Researcher: The target is a SnoaL-like domain-containing protein: MTNTGAAWLERYVRAWETNDPADIAEVFSEDAVYDYRPDGSDSVTGRDAIAADWAAEGDEPGTWTFEGSVLTESPGLVVVQGITRYPGHADYDNLWVVRLDDDGRATRFTEWCTERAG

The starting nanobody, numbered sequentially along the chain, is: QVQLQESGGGLVQAGGSLRLSCAASGSVTAIFSAGWYRQAPGKLRELVAAIAPRRLRDYADSVKGRFTISRDNAKNTVYLQMNSLKAEDTAVYYCNADLDVGGRALDYWGQGTQVTVSS

Modeller: All structures and binding changes here are computational predictions, not measurements.

Researcher: The first candidate carries R54Y, L56H and L99Y. In CDR2, Arg54 forms a salt bridge with target Glu111 and hydrogen-bonds to Tyr12 and Tyr34, while Leu56 rests on Tyr92. CDR3's Leu99 grazes target His89.

Modeller: It is predicted to bind more weakly, so the start remains the baseline. Tyr54 hydrogen-bonds to target Thr84 and Asn94, and His56 lies against Arg37. The new bonds may not repay two lost salt bridges, at Glu111 and between binder Arg57 and target Asp42.

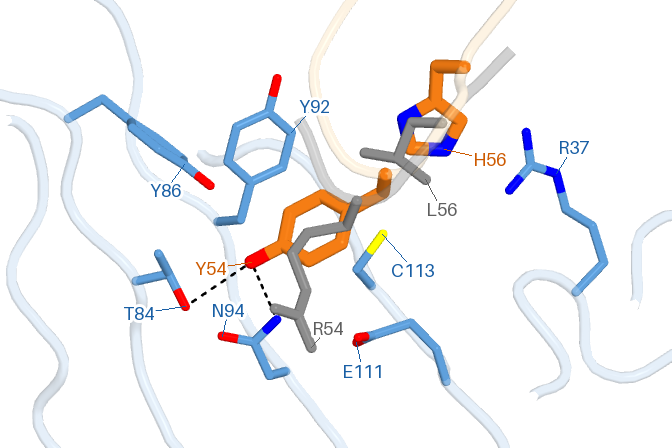
R54Y and L56H near target Arg37, Thr84 and Glu111, with old side chains gray, new ones orange and target residues blue. These views use one predicted model apiece and draw its polar contacts as dashes; the text counts only contacts that most of the models share.

Researcher: What about F32Y with L56M? Phe32, in CDR1, sits against target Tyr86, His89, Ala90 and Tyr92, the last shared with Leu56.

Modeller: Predicted binding is essentially unchanged, and the baseline stays. Tyr32 keeps Tyr86 and His89 and hydrogen-bonds to Tyr92, which Met56 also touches. Small packing losses nearby may offset the new bond.

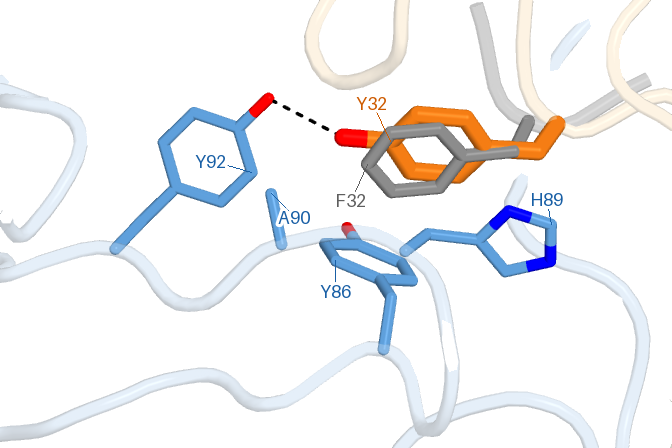
F32Y beside target Tyr86, His89 and Tyr92.

Researcher: Suppose F32Y comes with R54F and D100N. That replaces the arginine paired with target Glu111, and a CDR3 aspartate that brushes Thr63 and His89.

Modeller: This candidate is predicted to bind more tightly and becomes the baseline. Phe54 nestles among target Trp16, Thr84, Tyr86, Tyr92 and Cys113. Tyr32 now hydrogen-bonds to the Thr63 backbone, while Asn100 contributes little contact. A ring plausibly suits that largely aromatic pocket better than a charge, though the three mutations share the credit.

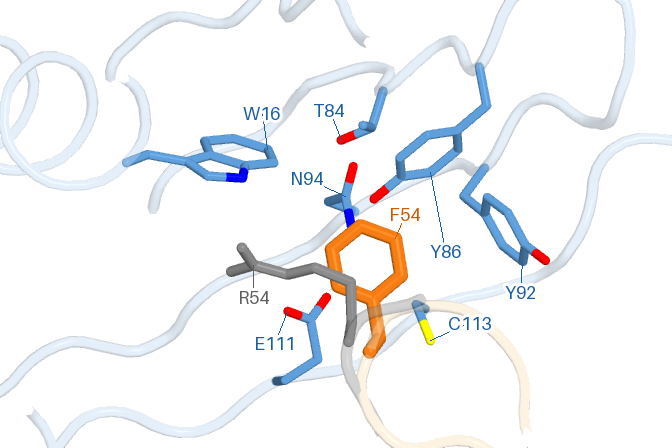
R54F among target Trp16, Thr84, Tyr86 and Tyr92.

Researcher: Next are A30L, P53I and L56S. Ala30 touches target Glu60 and Thr63, Pro53 lies on Tyr86 and Tyr92, and Leu56 now meets Arg37 and Cys113.

Modeller: The prediction is much weaker binding, with no reliable pose from which to read contacts. Losing proline's rigidity and leucine's nonpolar surface could unsettle CDR2, but that is conjecture.

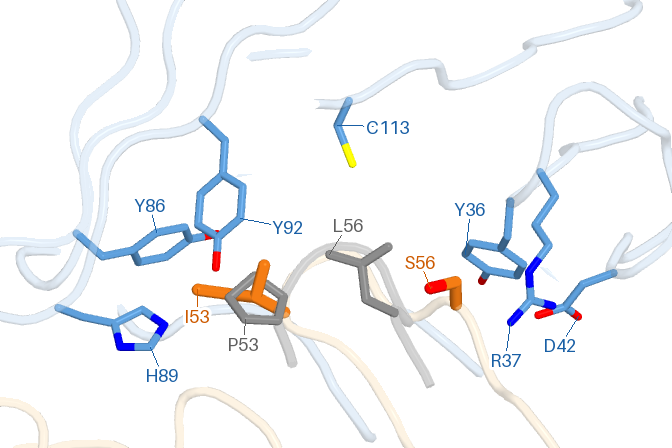
P53I and L56S near target Arg37, Tyr86 and Tyr92.

Researcher: And F54L with L56T, shrinking the pocket ring and the leucine beside target Arg37?

Modeller: That pair is predicted to bind far more weakly. Leu54 reaches target Trp16, Thr84 and Glu111 but neither pocket tyrosine, and Thr56 makes only glancing contact. Binder Arg55 loses its salt bridge to Asp42 and Tyr32 its bond to Thr63, suggesting disruption beyond the pocket.

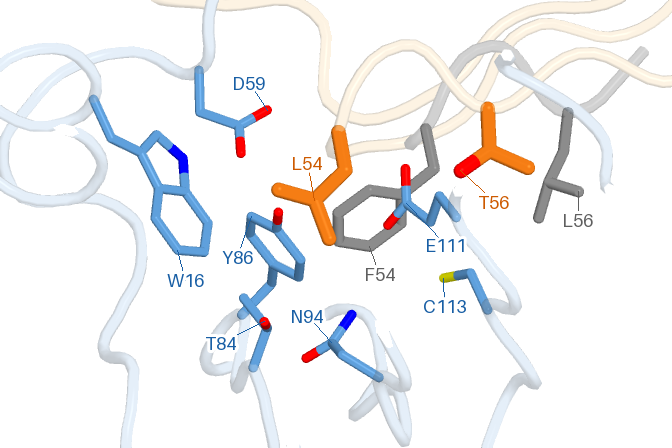
F54L and L56T near target Trp16, Thr84 and Glu111.

Researcher: What of A52F and P53L? Ala52 only skims target Tyr92, while Pro53 contacts both it and Tyr86.

Modeller: Binding is expected to be much weaker. Phe52 gains packing on Tyr92 and Leu53 keeps only Tyr86, while binder Ala30 and Tyr32 both lose target Thr63. The added bulk may push CDR1 out of position.

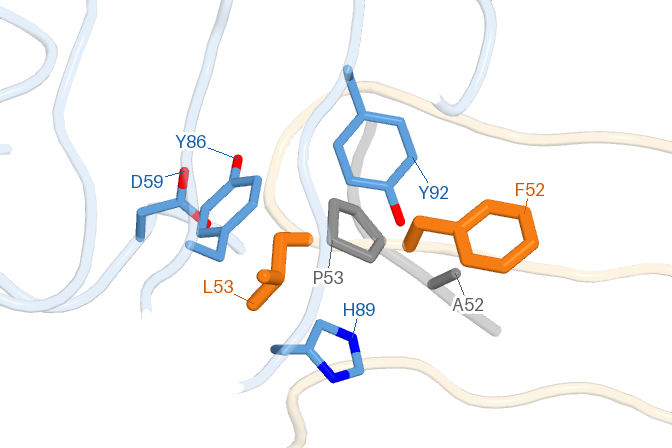
A52F and P53L beside target Tyr86 and Tyr92.

Researcher: Consider F54Y, R55V and N100L. Phe54 fills the pocket, Arg55 forms salt bridges with target Asp42 and Asp53, and Asn100 grazes Thr63.

Modeller: Together they are predicted to bind far more weakly. Tyr54 keeps only target Glu111 as a partner, Val55 rests on Tyr36 and Glu57, and Leu100 meets Thr63. Valine cannot pair with the aspartates, a likely cost alongside the lost pocket packing.

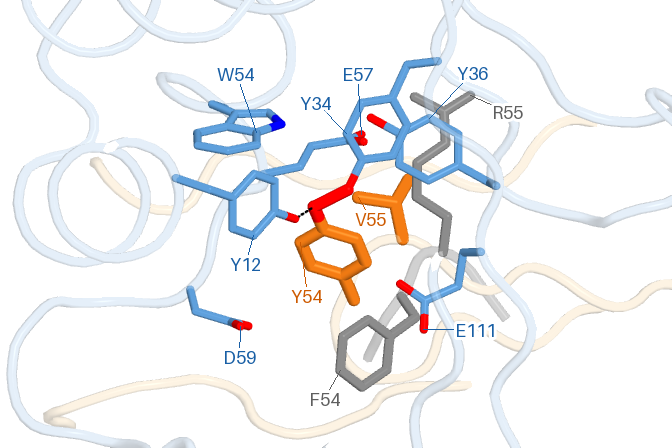
F54Y and R55V near target Tyr36, Glu57 and Glu111.

Researcher: How do A30P and A105T fare? Ala30 lies against target Glu60 and Thr63, and CDR3's Ala105 against Gly88 and His89.

Modeller: Much weaker binding is predicted. Pro30 retains only Glu60 and Thr105 only His89. Binder Tyr32 loses Thr63, and framework Asn73 loses a bond to the target's Glu57 backbone. One or both alanines may occupy spots with little spare room.

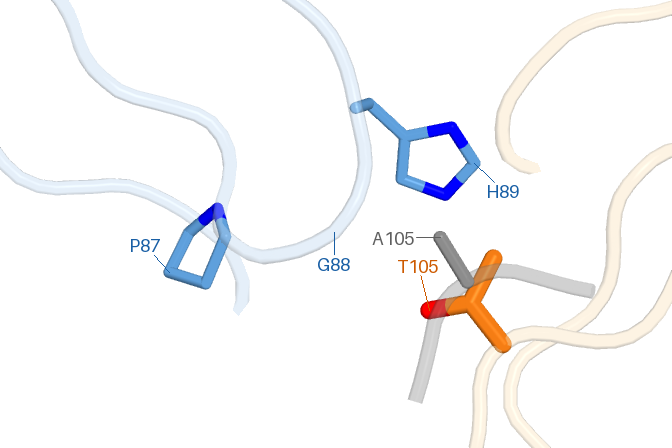
A105T beside target Pro87, Gly88 and His89.

Researcher: Now F54L with R57G, replacing the pocket ring and the binder arginine that forms a salt bridge with target Glu57.

Modeller: This is predicted to bind much more weakly, and its placement is uncertain. Glycine removes the charge and may loosen CDR2, though no dependable contacts confirm that.

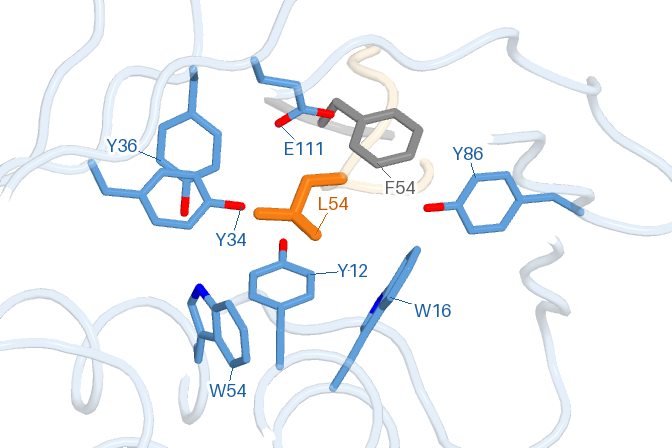
F54L near target Trp16, Tyr86 and Glu111.

Researcher: What if F54L comes with R57Y, giving up the same ring and salt bridge?

Modeller: Predicted binding stays about level, leaving the baseline in place. Leu54 contacts target Tyr92 and Cys113, Tyr57 brushes Asp42 and Glu57, and binder Arg55 takes over the Glu57 salt bridge, perhaps compensating. So leucine at 54 can be tolerated, depending on its neighbours.

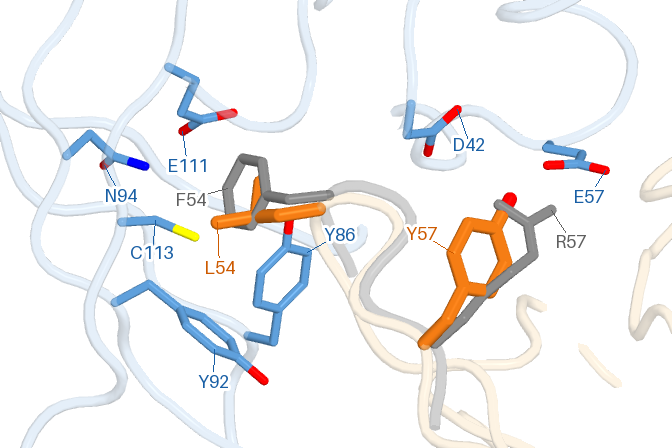
F54L and R57Y near target Asp42, Glu57 and Tyr92.

Researcher: Take Y32N and D98G. Tyr32 bonds to target Thr63 and leans on Tyr86 and His89, and CDR3's Asp98 hydrogen-bonds to that histidine.

Modeller: The candidate is predicted to bind far more weakly, without a trustworthy pose. Both mutations strip away a partner of His89, which may leave that target loop poorly held.

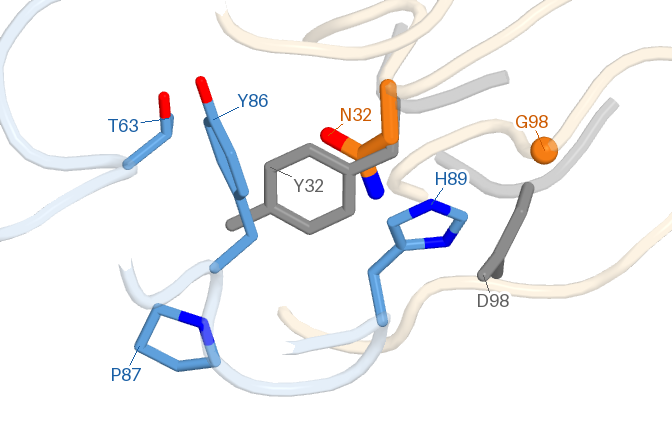
Y32N and D98G near target Thr63, Tyr86 and His89.

Researcher: And Y32K, I51R and R57Y? Tyr32 spans target Thr63 to His89, Ile51 just reaches target Glu57, and Arg57 pairs with it.

Modeller: Again the model expects much weaker binding and cannot settle on a pose. Since R57Y was tolerated earlier, suspicion falls on the lost ring at 32 or the new charge at 51, normally a fairly buried position.

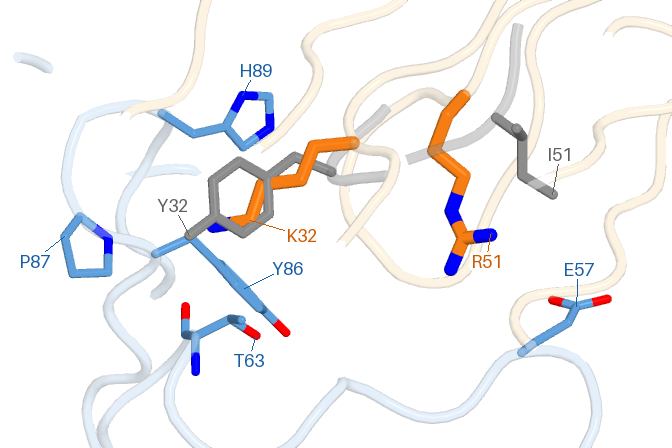
Y32K and I51R laid onto the baseline's pose, near target Glu57, Thr63 and Tyr86.

Researcher: What about R55Y, L56G and A105L? Arg55 holds the target's Asp42 and Asp53, Leu56 touches Arg37 and Cys113, and Ala105 meets Gly88 and His89.

Modeller: They are predicted to bind far more weakly, with no dependable placement. Tyrosine cannot replace arginine's salt bridges, but the glycine or the bulkier residue at 105 could also be responsible.

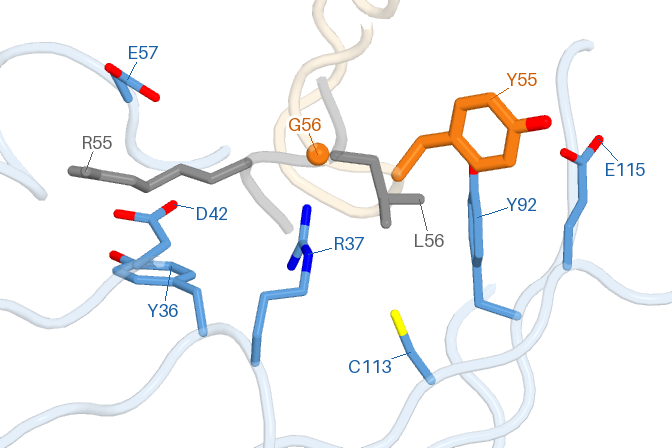
R55Y and L56G laid onto the baseline's pose, near target Tyr36, Arg37 and Asp42.

Researcher: Then F54W and D98S, changing the pocket ring and the aspartate bonded to target His89.

Modeller: There is no real change in predicted binding, so the baseline holds. Trp54 adds target Asn94, Trp96 and Glu111 but gives up Tyr86, and Ser98 preserves the His89 hydrogen bond. The pocket apparently accepts a larger ring, and position 98 may not need a charge.

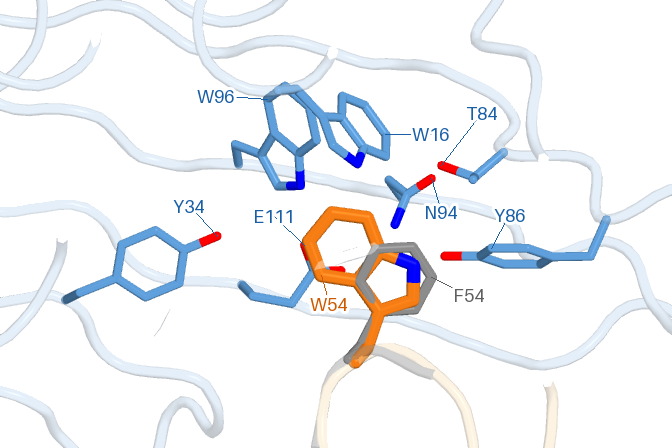
F54W among target Trp16, Asn94 and Trp96.

Researcher: How about P53M with R55K? Pro53 sits on target Tyr86 and Tyr92, and Arg55 bridges Asp42 and Asp53.

Modeller: The nanobody shifts and is predicted to bind much more weakly. Met53 keeps only Tyr86, while Lys55 lies among target Tyr34, Tyr36 and Trp54 with neither salt bridge. Charge alone may not substitute for arginine's broad hydrogen-bonding group, though the lost proline confounds this.

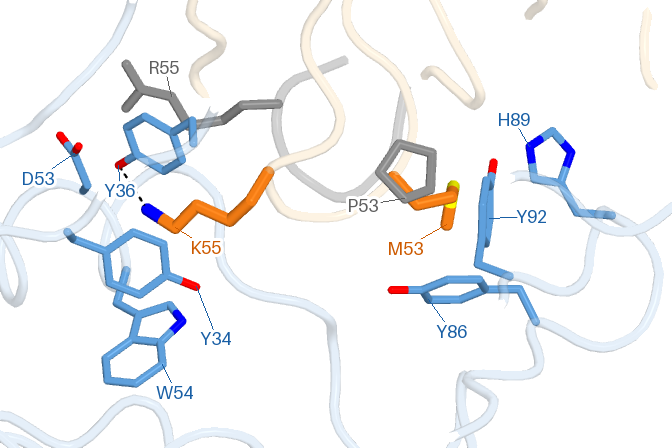
P53M and R55K near target Tyr36, Asp53 and Tyr86.

Researcher: Next come Y32L, F54R and L56M. These replace the ring bonded to target Thr63, the pocket ring and the leucine beside Arg37.

Modeller: Weaker binding is predicted. Leu32 touches only target His89, Arg54 recovers its Glu111 salt bridge, and Met56 contacts Arg37 and Tyr92. That bridge seemingly cannot make up for the packing of two rings.

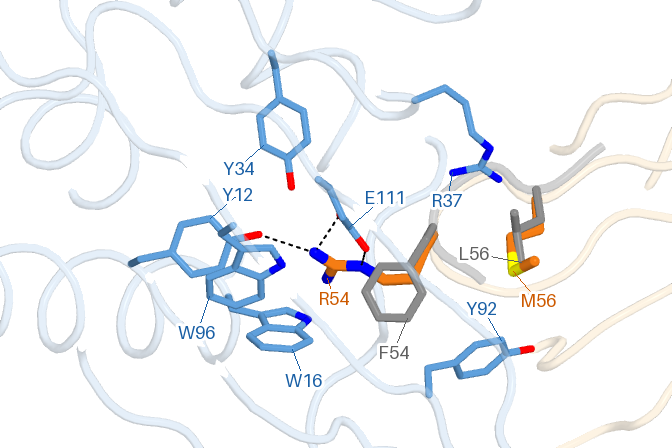
F54R and L56M near target Arg37, Tyr92 and Glu111.

Researcher: What do T29I and S33A do in CDR1? Thr29 rests on target Thr63, and Ser33 grazes His89.

Modeller: The pair is predicted to bind more tightly and is carried forward as the baseline. Ile29 only brushes Glu60 and Thr63, and Ala33 scarcely meets His89, so the contacts don't explain the gain.

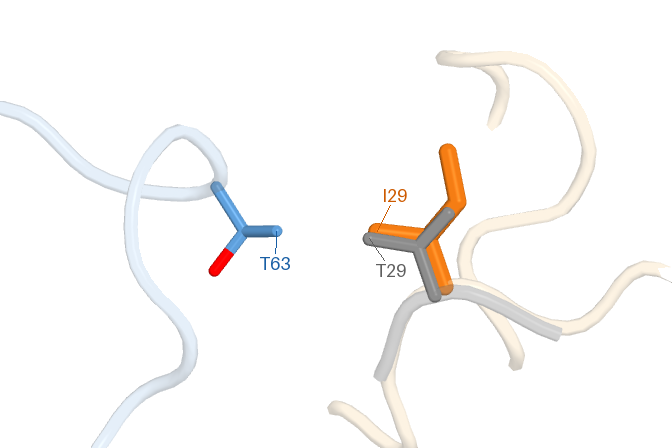
T29I beside target Thr63.

Researcher: Consider F54M, R57W and N100D. Phe54 occupies the pocket, Arg57 pairs with target Glu57, and Asn100 skims Thr63.

Modeller: This candidate is predicted to bind far more weakly. Met54 misses target Tyr86 and Tyr92, and Asp100 still just skims Thr63. Trp57 gains contacts with Arg37, Ser41 and Asp42, but binder Tyr32 loses Thr63. The new contacts apparently cannot offset those losses and the missing salt bridge.

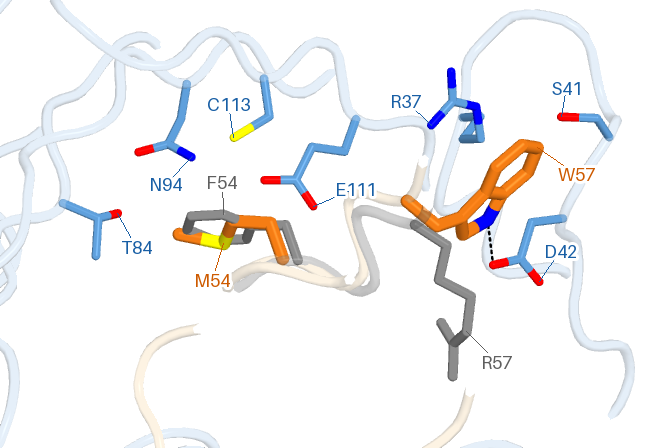
F54M and R57W near target Arg37, Asp42 and Cys113.

Researcher: And R104G with D107N? Neither CDR3 residue has a lasting contact with the target.

Modeller: They are predicted to bind more tightly, giving a new baseline. Gly104 brushes target Pro87, and Asn107 stays clear. Binder Ala105 lets go of His89 but gains a backbone-to-backbone hydrogen bond with Pro87, while Tyr32 gains packing on Pro87 and Pro53 on His89. Glycine's flexibility may let CDR3 settle closer, though neither mutation is isolated.

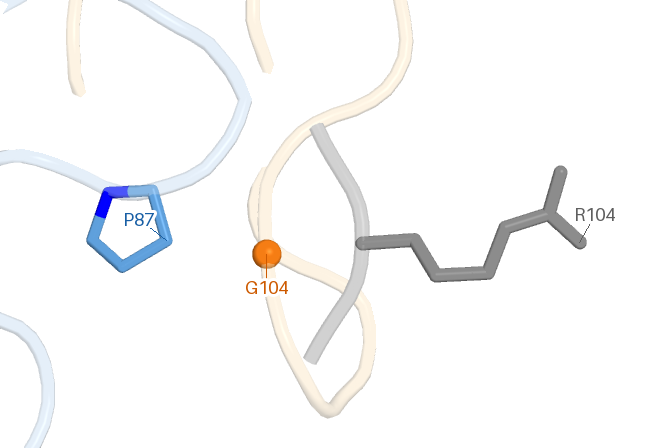
R104G beside target Pro87.

Researcher: Which design is best overall?

Modeller: That one, with T29I, F32Y, S33A, R54F, D100N, R104G and D107N. It has a confidently modelled interface and is predicted to bind far more tightly than the start. Its sequence is: QVQLQESGGGLVQAGGSLRLSCAASGSVIAIYAAGWYRQAPGKLRELVAAIAPFRLRDYADSVKGRFTISRDNAKNTVYLQMNSLKAEDTAVYYCNADLNVGGGALNYWGQGTQVTVSS

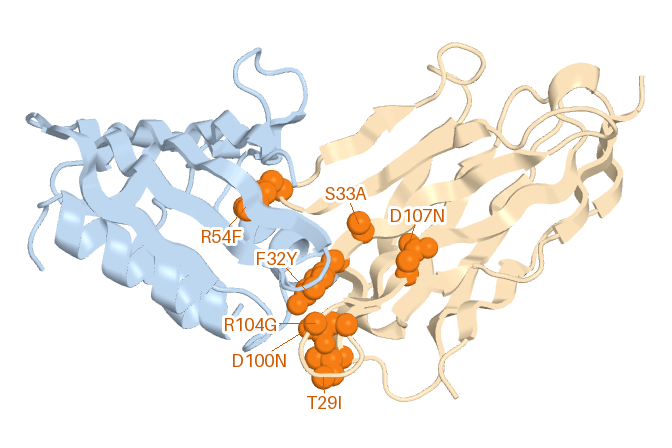
The final complex, with the target pale blue, the nanobody pale orange and side chains that differ from the start as orange spheres.

Researcher: So what does this target want from a binder?

Modeller: The predictions favor phenylalanine at binder position 54, in the pocket lined by target Trp16, Thr84, Tyr86, Tyr92 and Cys113. Tryptophan appears tolerated, leucine depends on context, and both tyrosine candidates fared worse. Beside it they favor Pro53 against the target's tyrosines, a nonpolar leucine or methionine at 56, and Arg55 for target Asp42 and Asp53. Binder Arg57 pairs with target Glu57 but seems more replaceable, and framework Arg71 and Asn73 also hold that region.

Along the target's Thr63 and Tyr86 to His89 stretch, they favor an aromatic at binder position 32, ideally tyrosine reaching the Thr63 backbone, a hydrogen-bonding side chain at 98, and small residues at 30, 104 and 105.

Avoid replacing Pro53 or Arg55, removing the ring at 32, or enlarging Ala30 or Ala105. Each accompanied weaker predicted binding, although always alongside other mutations. New contacts in one spot often came with lost ones at target Thr63, so judge each mutation across the whole interface.